The surface covered by this nanobody is a helical face of an RNA polymerase sigma-70 region 2 domain-containing protein from Bacteroidota, with a mixture of hydrophobic, polar and charged side chains. The structures and binding effects described here are a computational model's plausible guesses, not measurements.

Target sequence: MTISEYNSCVDSFSDGVYRFILKNLKDTEVAHDIVQESFLKLWIKRKEVDSSKGKSYLFTTAYHTMIDYIRKNSRSIFEVTP

Starting nanobody: QVQLAESGGGLVQAGGSLRLSCAASGRDFDFMAMGWFRQAPGKERDFVAGIIVEPGSTYYADSVKGRFTITRDNYKNTLYLQMDSLKPEDTAVYYCKGRPGGGSGSDSNIVWGQGTLVTVSS

Co-folded model of the target and the binder:
């Protein structure tokens, strides 16, 4: 994916990714952190991702980033509670 | 610690414009993403606009798209929010947020400013 295609992808799907994460989390600040992380991950991988796959890559990345966040918070809370 | 400091808030009539600034101190090259958030009285803090520092891609909440513009001056390490066509609904404390690089799924070292008040009168 070119820089132009990446920018178009961010512009087209940022709100959709945010709304997807927000349905699953209460915290709007964390939801936007996950959105930003998803776009950073796409940028790093941009040369390996075809432009026709940008949407699916973003939503899949956002889902996995959200799950990792949930696991880290659950594990951290569990480990400090006797 | 890295600090973010917002400025440029104030009182403005509906339809007017303001430009907010956010200056970072201490760590000019650590942020991979930055953003603006706002909190209206009695409401939760909500997203306004974000920027991916490299390559400079921007994204916006629907409520401000076409009216607000986020930019970043890499040379001055300053984040800006140009707010045009302001509405009373835009009245809020505006916060700058910086996300350092280096963490997959990480929220460690997120930096918030202390906020600047924007009041839009009808």
């Amino acid at each position: 994916m070119t820089i132009s295609e990446y920018n178009s992808c961010v512009d087209s799907f940022s709100d959709g990714v945010y709304r997807f994460i927000l349905k699953n989390l209460k915290d709007t600040e964390v939801a936007h952190d996950i959105v930003q992380e998803s776009f950073l991950k796409l940028w790093i991988k941009r040369k390996e991702v075809d432009s026709s796959k940008g949407k699916s890559y973003l939503f899949t990345t956002a889902y996995h980033t959200m799950i990792d966040y949930i696991r880290k918070n659950s594990r951290s809370i569990f480990e400090v509670t006797p | 610690q890295v600090q973010l400091a917002e400025s440029g808030g104030g009182l403005v009539q509906a339809g007017g414009s303001l430009r907010l600034s956010c200056a970072a101190s201490g760590r000019d090259f650590d942020f991979m993403a930055m953003g603006w958030f706002r909190q209206a009285p009695g409401k939760e803090r909500d997203f306004v606009a974000g920027i991916i520092v490299e390559p400079g891609s921007t994204y916006y909440a629907d409520s401000v798209k076409g009216r607000f513009t986020i930019t970043r001056d890499n040379y001055k390490n300053t984040l800006y929010l140009q707010m045009d066509s302001l509405k009373p609904e835009d009245t809020a404390v505006y916060y700058c947020k910086g996300r350092p690089g280096g963490g997959s799924g990480s929220d460690s070292n997120i930096v918030w400013g202390q906020g600047t008040l924007v009041t839009v009168s009808s």

Numbering runs sequentially along each chain, without an antibody scheme. Every change is made in the binder, on the best design so far. The starting design has no reliably modelled position on the target.

The first mutant carries R99K in CDR3, and the predicted consequence for binding is a loss. Lysine keeps the positive charge, but neither version docks convincingly, so contacts cannot explain the difference.

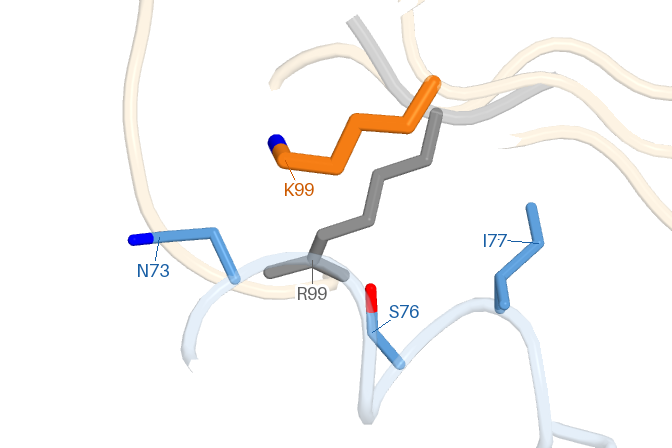
R99K near target N73, S76 and I77, with the old binder laid onto the new pose, the old side chain gray, the new one orange and target residues blue. Each close-up shows one of several predicted models, with close polar atoms joined by dashes; the text goes by what most predictions agree on, which may be fewer bonds.

With P55F in CDR2 and G103L in CDR3, predicted binding deteriorates relative to the starting design. Both add hydrophobic bulk, yet the binder's placement remains uncertain.

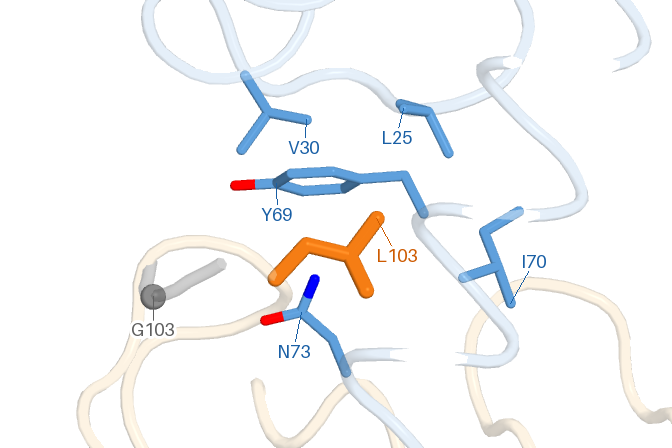
G103L near target L25, V30, Y69, I70 and N73, with the old binder laid onto the new pose.

A mutant combining P55V with I110V in CDR3 is predicted to underperform the starting design. Again there is no dependable complex to interpret.

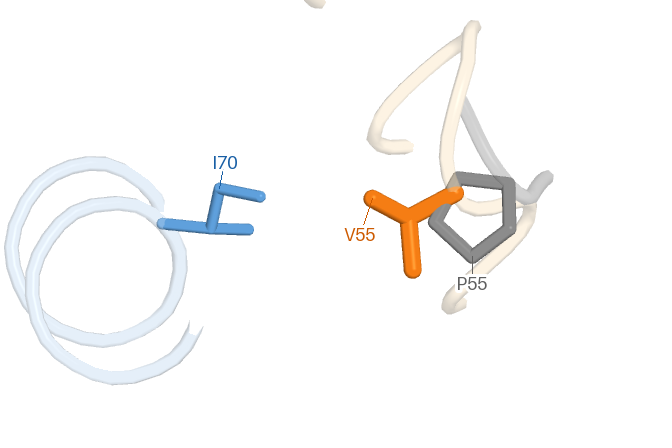
P55V near target I70, with the old binder laid onto the new pose.

G50S, in CDR2, brings a predicted gain. The binder now takes a defined position, with the new serine hydrogen-bonded to target Q36. Glycine has no side chain to offer this amide, so the small hydroxyl plausibly helps locate the binder. G50S is carried forward.

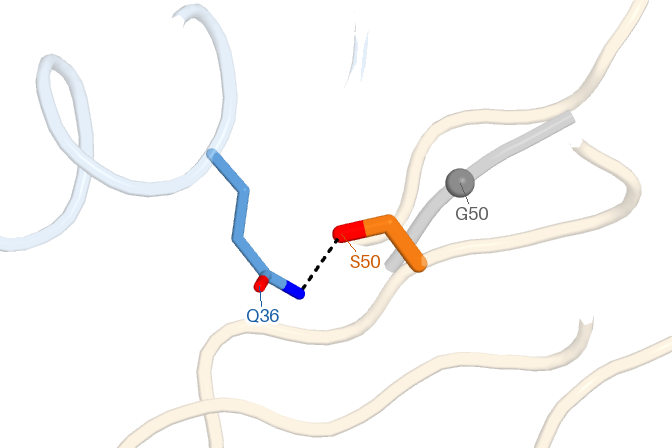
G50S with target Q36.

With T58P in CDR2 and G101S in CDR3, predicted binding deteriorates sharply. T58 only grazes target V10, and G101 target L40, yet the mutant loses its defined position. Both changes restrict the backbone, so altered loop shape is a possible cause.

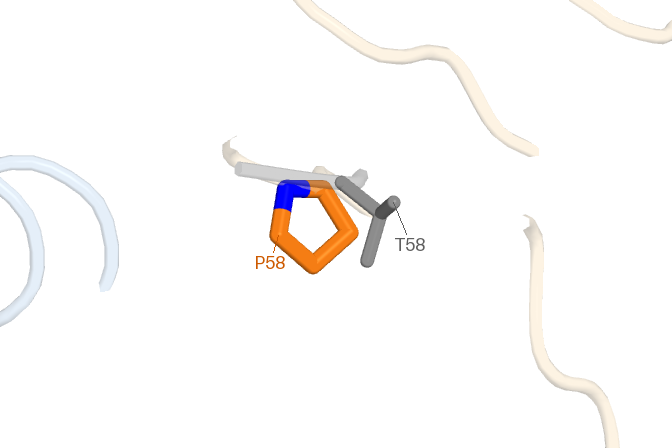
T58P, with no target residue close enough to be drawn.

Carrying P55V as its only new change, the binder is predicted to fall far short of the best design so far. P55 rests against target I3, Y6 and W43, whereas the valine mutant has no reliable placement. Valine is also hydrophobic, which suggests that proline's ring shape or its hold on the loop matters.

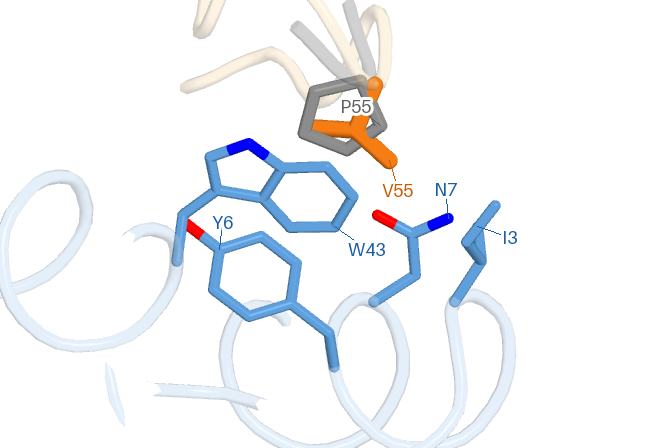
P55V with target I3, Y6, N7 and W43.

For A33Y in CDR1 together with Y59F in CDR2, the predicted result is a large gain. A33 touches only target Q36, while tyrosine packs against Q36, E37 and L40 and hydrogen-bonds to E37. Y59 lies against target S14 and H32, while phenylalanine contacts V10, S14, Q36 and F39, a more hydrophobic setting that should suit a ring without a hydroxyl.

Elsewhere, binder D107 gains a salt bridge to target K72. Binder M34 loses its backbone hydrogen bond to target Q36, and binder R99 loses its salt bridge and hydrogen bond to target D33. The credit cannot be divided between the two changes, and both are kept.

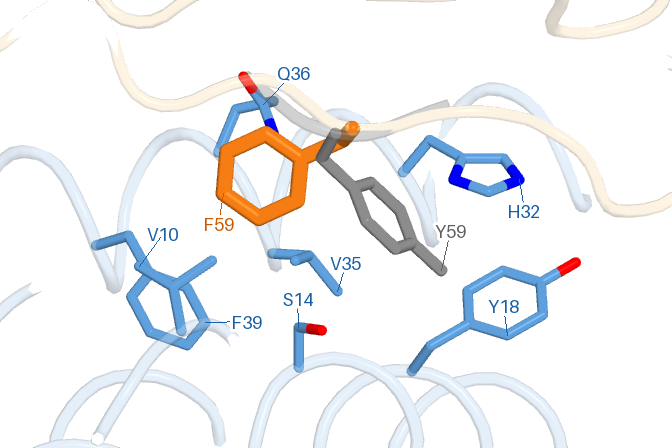
Y59F with target V10, S14, Y18, H32, V35, Q36 and F39.

With Y33W and F59A, predicted binding declines. Tryptophan still hydrogen-bonds to target E37, but packs against target D33 and Q36 and leaves L40. Alanine keeps none of F59's contacts steadily. Lost hydrophobic packing at either position could be responsible.

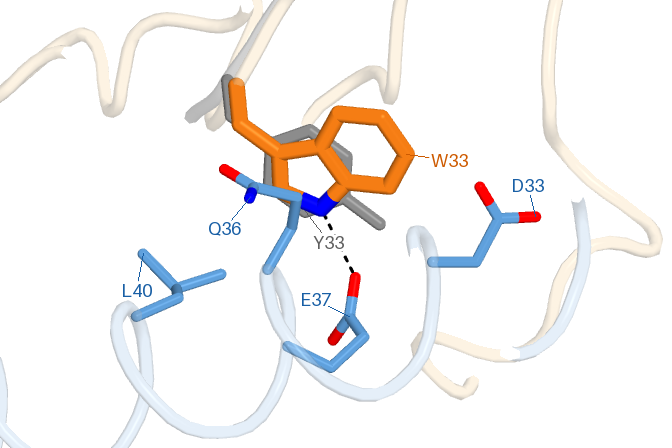
Y33W with target D33, Q36, E37 and L40.

The CDR2 mutant with S50Q and S57W is expected to bind far less well than the best design so far. S50 and S57 hydrogen-bond to target Q36 and N7 respectively, and their larger replacements leave no trustworthy complex. Crowding at either site is plausible.

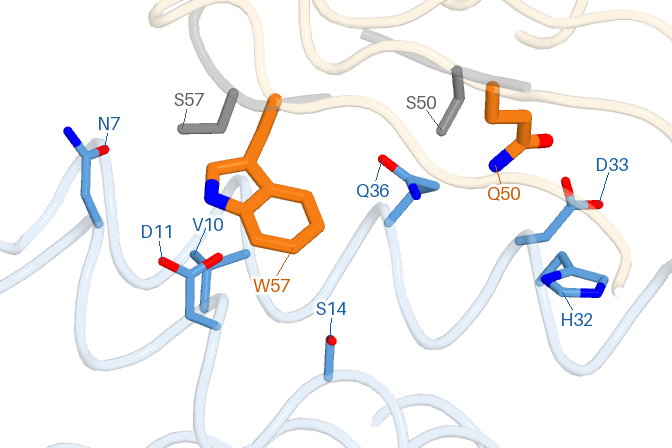
S57W and S50Q with target N7, V10, D11, S14, H32, D33 and Q36.

K97P and R99E, both in CDR3, give a large predicted loss. K97 forms a salt bridge with target D33, and R99 now forms one with target E37. The mutant removes both positive charges, introduces a negative one and no longer docks reliably. Repulsion may contribute, as may proline's effect on the backbone.

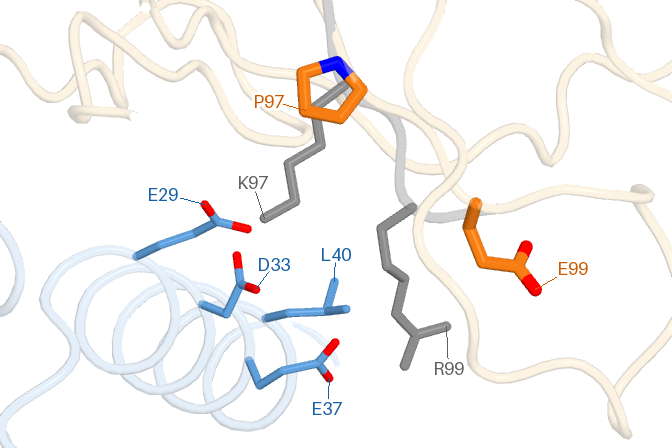
R99E and K97P near target E29, D33, E37 and L40, with the mutant laid onto the earlier design's pose.

With R99Y, predicted binding worsens greatly. The salt bridge to target E37 gives way to glancing contact with E37 and L40, and binder Y33 also loses its hydrogen bond and packing with E37. Arginine thus appears both to pair with this acid and to support the neighbouring contact.

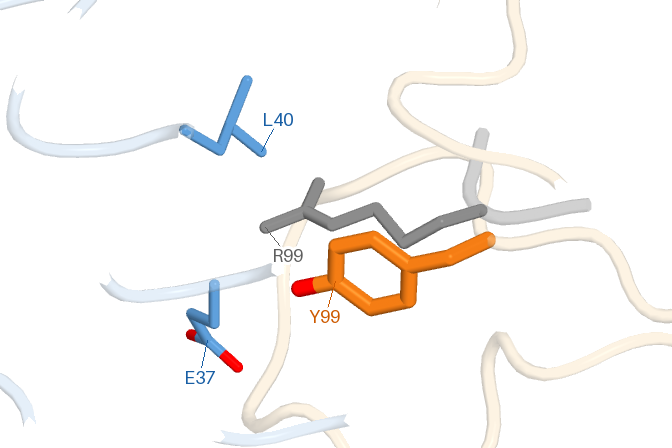
R99Y with target E37 and L40.

Bearing I52P and E54R in CDR2, the binder is predicted to trail the best design so far by a wide margin. I52 packs against target F39 and L40, while E54 lies against target W43 and hydrogen-bonds to it through the backbone. The mutant's placement is uncertain, and either the proline or the charge reversal could be the cause.

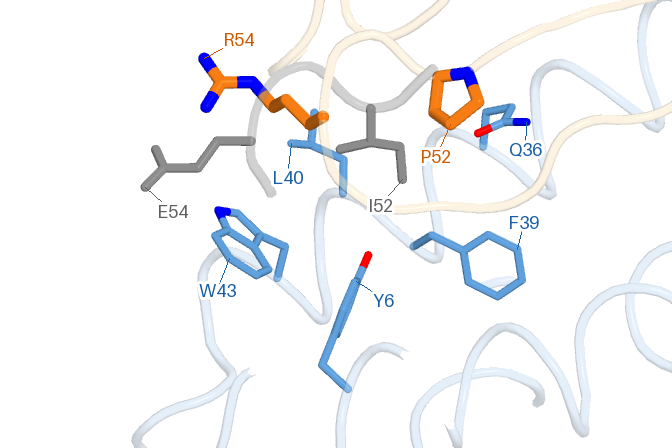
I52P and E54R with target Y6, Q36, F39, L40 and W43.

The computed consequence of M32W in CDR1 with K97Y is a large loss. Tryptophan keeps methionine's contact with target L40 and adds I44. Y97 packs against and hydrogen-bonds to target Q36, replacing lysine's salt bridge to D33. Binder Y33 gains a hydrogen bond to target D33, but framework R45 loses its salt bridge to target E29, and binder F59 leaves Q36. The new contacts apparently fail to make up for the lost ones.

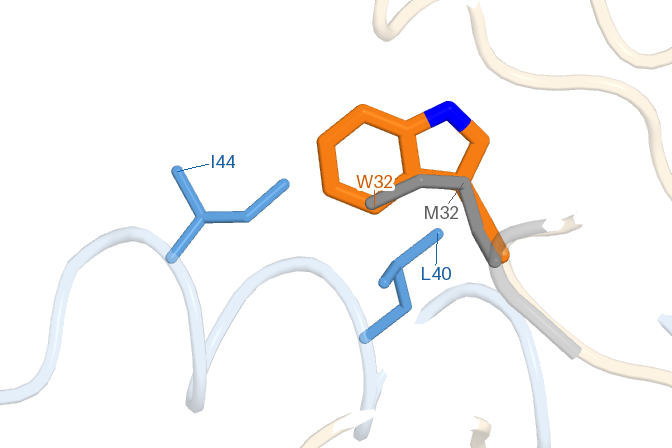
M32W with target L40 and I44.

With S57A and the CDR3 change S106M, predicted binding improves. Alanine gives up serine's hydrogen bond to target N7 and only brushes Y6, N7 and V10. S106 skims target D68, Y69 and K72, whereas methionine packs against V30, D33, I34, T65 and Y69. Its flexible, nonpolar chain seems suited to this partly hydrophobic patch, although neither change is tested alone. Both are carried forward.

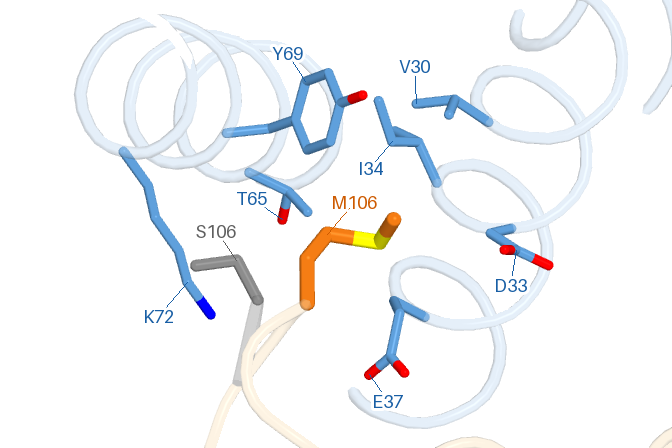
S106M with target V30, D33, I34, E37, T65, Y69 and K72.

The D107Q mutant is predicted roughly to match the best design so far. By this stage D107 has only marginal contact with target K72, and glutamine has no steady partner, so little seems to be at stake. D107 stays.

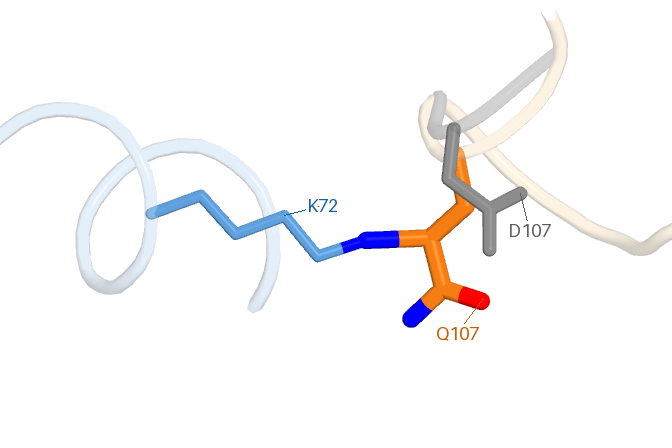
D107Q with target K72.

E54D with F59I produces a predicted loss. Aspartate retains the packing against target W43 and adds backbone and side-chain hydrogen bonds to it. Isoleucine keeps target V10 and S14 but loses F59's contacts with V35, Q36 and F39, and binder I52 leaves target L40. The reduced packing may outweigh the added bonds.

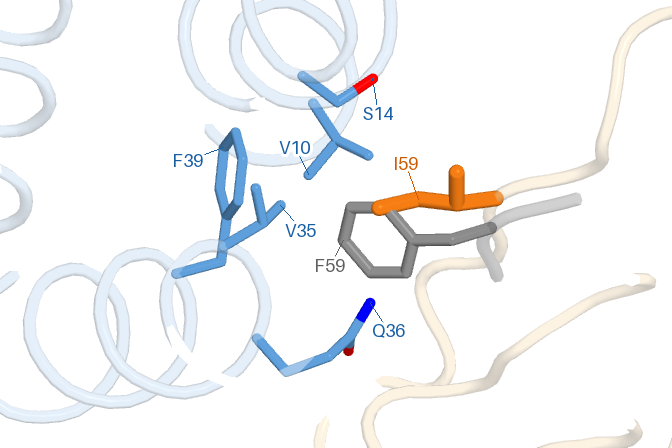
F59I with target V10, S14, V35, Q36 and F39.

With K97R, predicted binding deteriorates. The salt bridge to target D33 persists, and binder R99 now also packs against and pairs with D33. However, binder D62 comes close to target D15. These like charges may repel, though the contacts give no clear explanation.

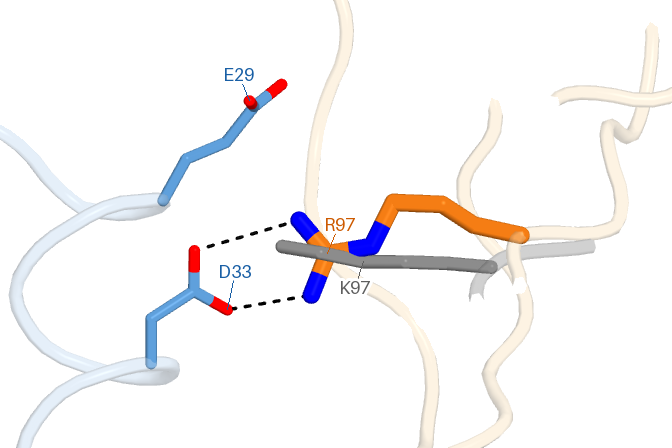
K97R with target E29 and D33.

Carrying A57G and K97R together, the binder is predicted to underperform the best design so far severely. R97 again pairs with target D33, while glycine keeps only the faint contact with V10, losing those with Y6 and N7. Since K97R alone costs less, glycine probably adds a penalty, perhaps by loosening CDR2.

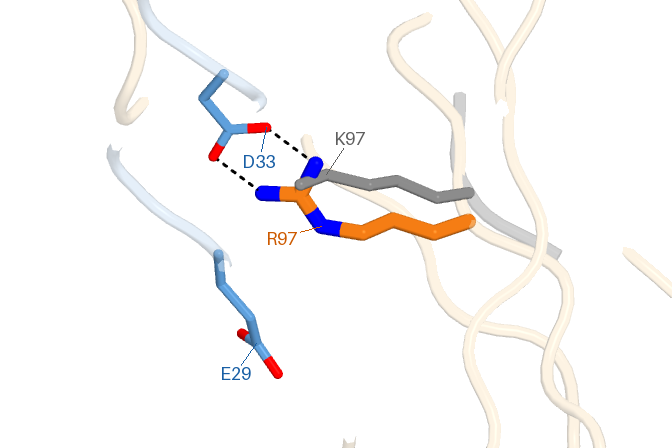
K97R with target E29 and D33.

For P55E, the predicted outcome is a large loss. Glutamate still touches target Y6 and W43 but loses I3, and binder D62 again approaches target D15. A charge probably suits this nonpolar patch poorly, and, as with valine, proline's ring is gone.

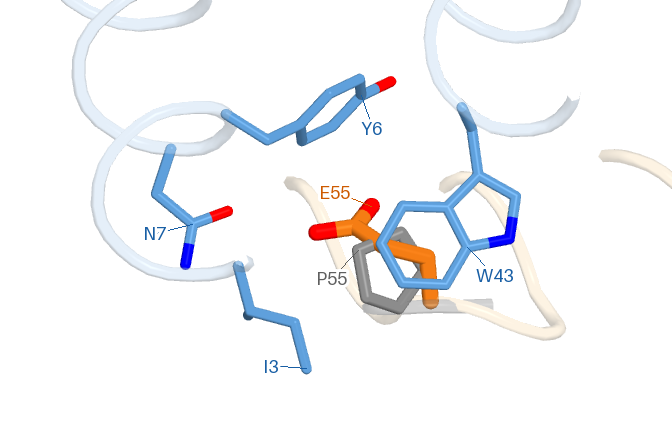
P55E with target I3, Y6, N7 and W43.

The best design overall carries A33Y, G50S, S57A, Y59F and S106M. It has a confidently modelled interface and is predicted to bind far better than the starting nanobody.

Final sequence: QVQLAESGGGLVQAGGSLRLSCAASGRDFDFMYMGWFRQAPGKERDFVASIIVEPGATFYADSVKGRFTITRDNYKNTLYLQMDSLKPEDTAVYYCKGRPGGGSGMDSNIVWGQGTLVTVSS

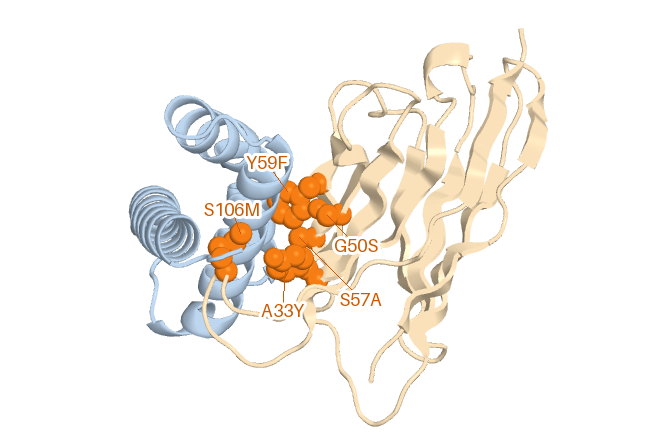
The whole final complex, with the target pale blue, the binder pale orange and side chains that differ from the start as orange spheres.

Against this target, the predictions favor close packing around a few polar anchors. Binder S50 offers a small hydroxyl to target Q36, and binder Y33 both covers target L40 and hydrogen-bonds to E37. Binder F59 spreads an aromatic ring from target V10 to F39, and P55 fits against target I3, Y6 and W43, with binder E54 also lying on W43. Binder M32 and I52 add hydrophobic contact at target L40, and M106 covers the patch around target V30, I34 and Y69.

The target's acids call for positive partners: binder K97 for D33, R99 for E37 and framework R45 for E29. Framework F37 and W112 also pack against target E29, and framework F47 against H32.

The predictions argue against replacing P55, removing the charge at binder position 99 or exchanging K97 even for arginine. Less certainly, because the evidence comes from paired changes, they disfavor smaller side chains at binder position 59, bulk at 50 or 57, glycine at 57 and new prolines at 52, 58 or 97.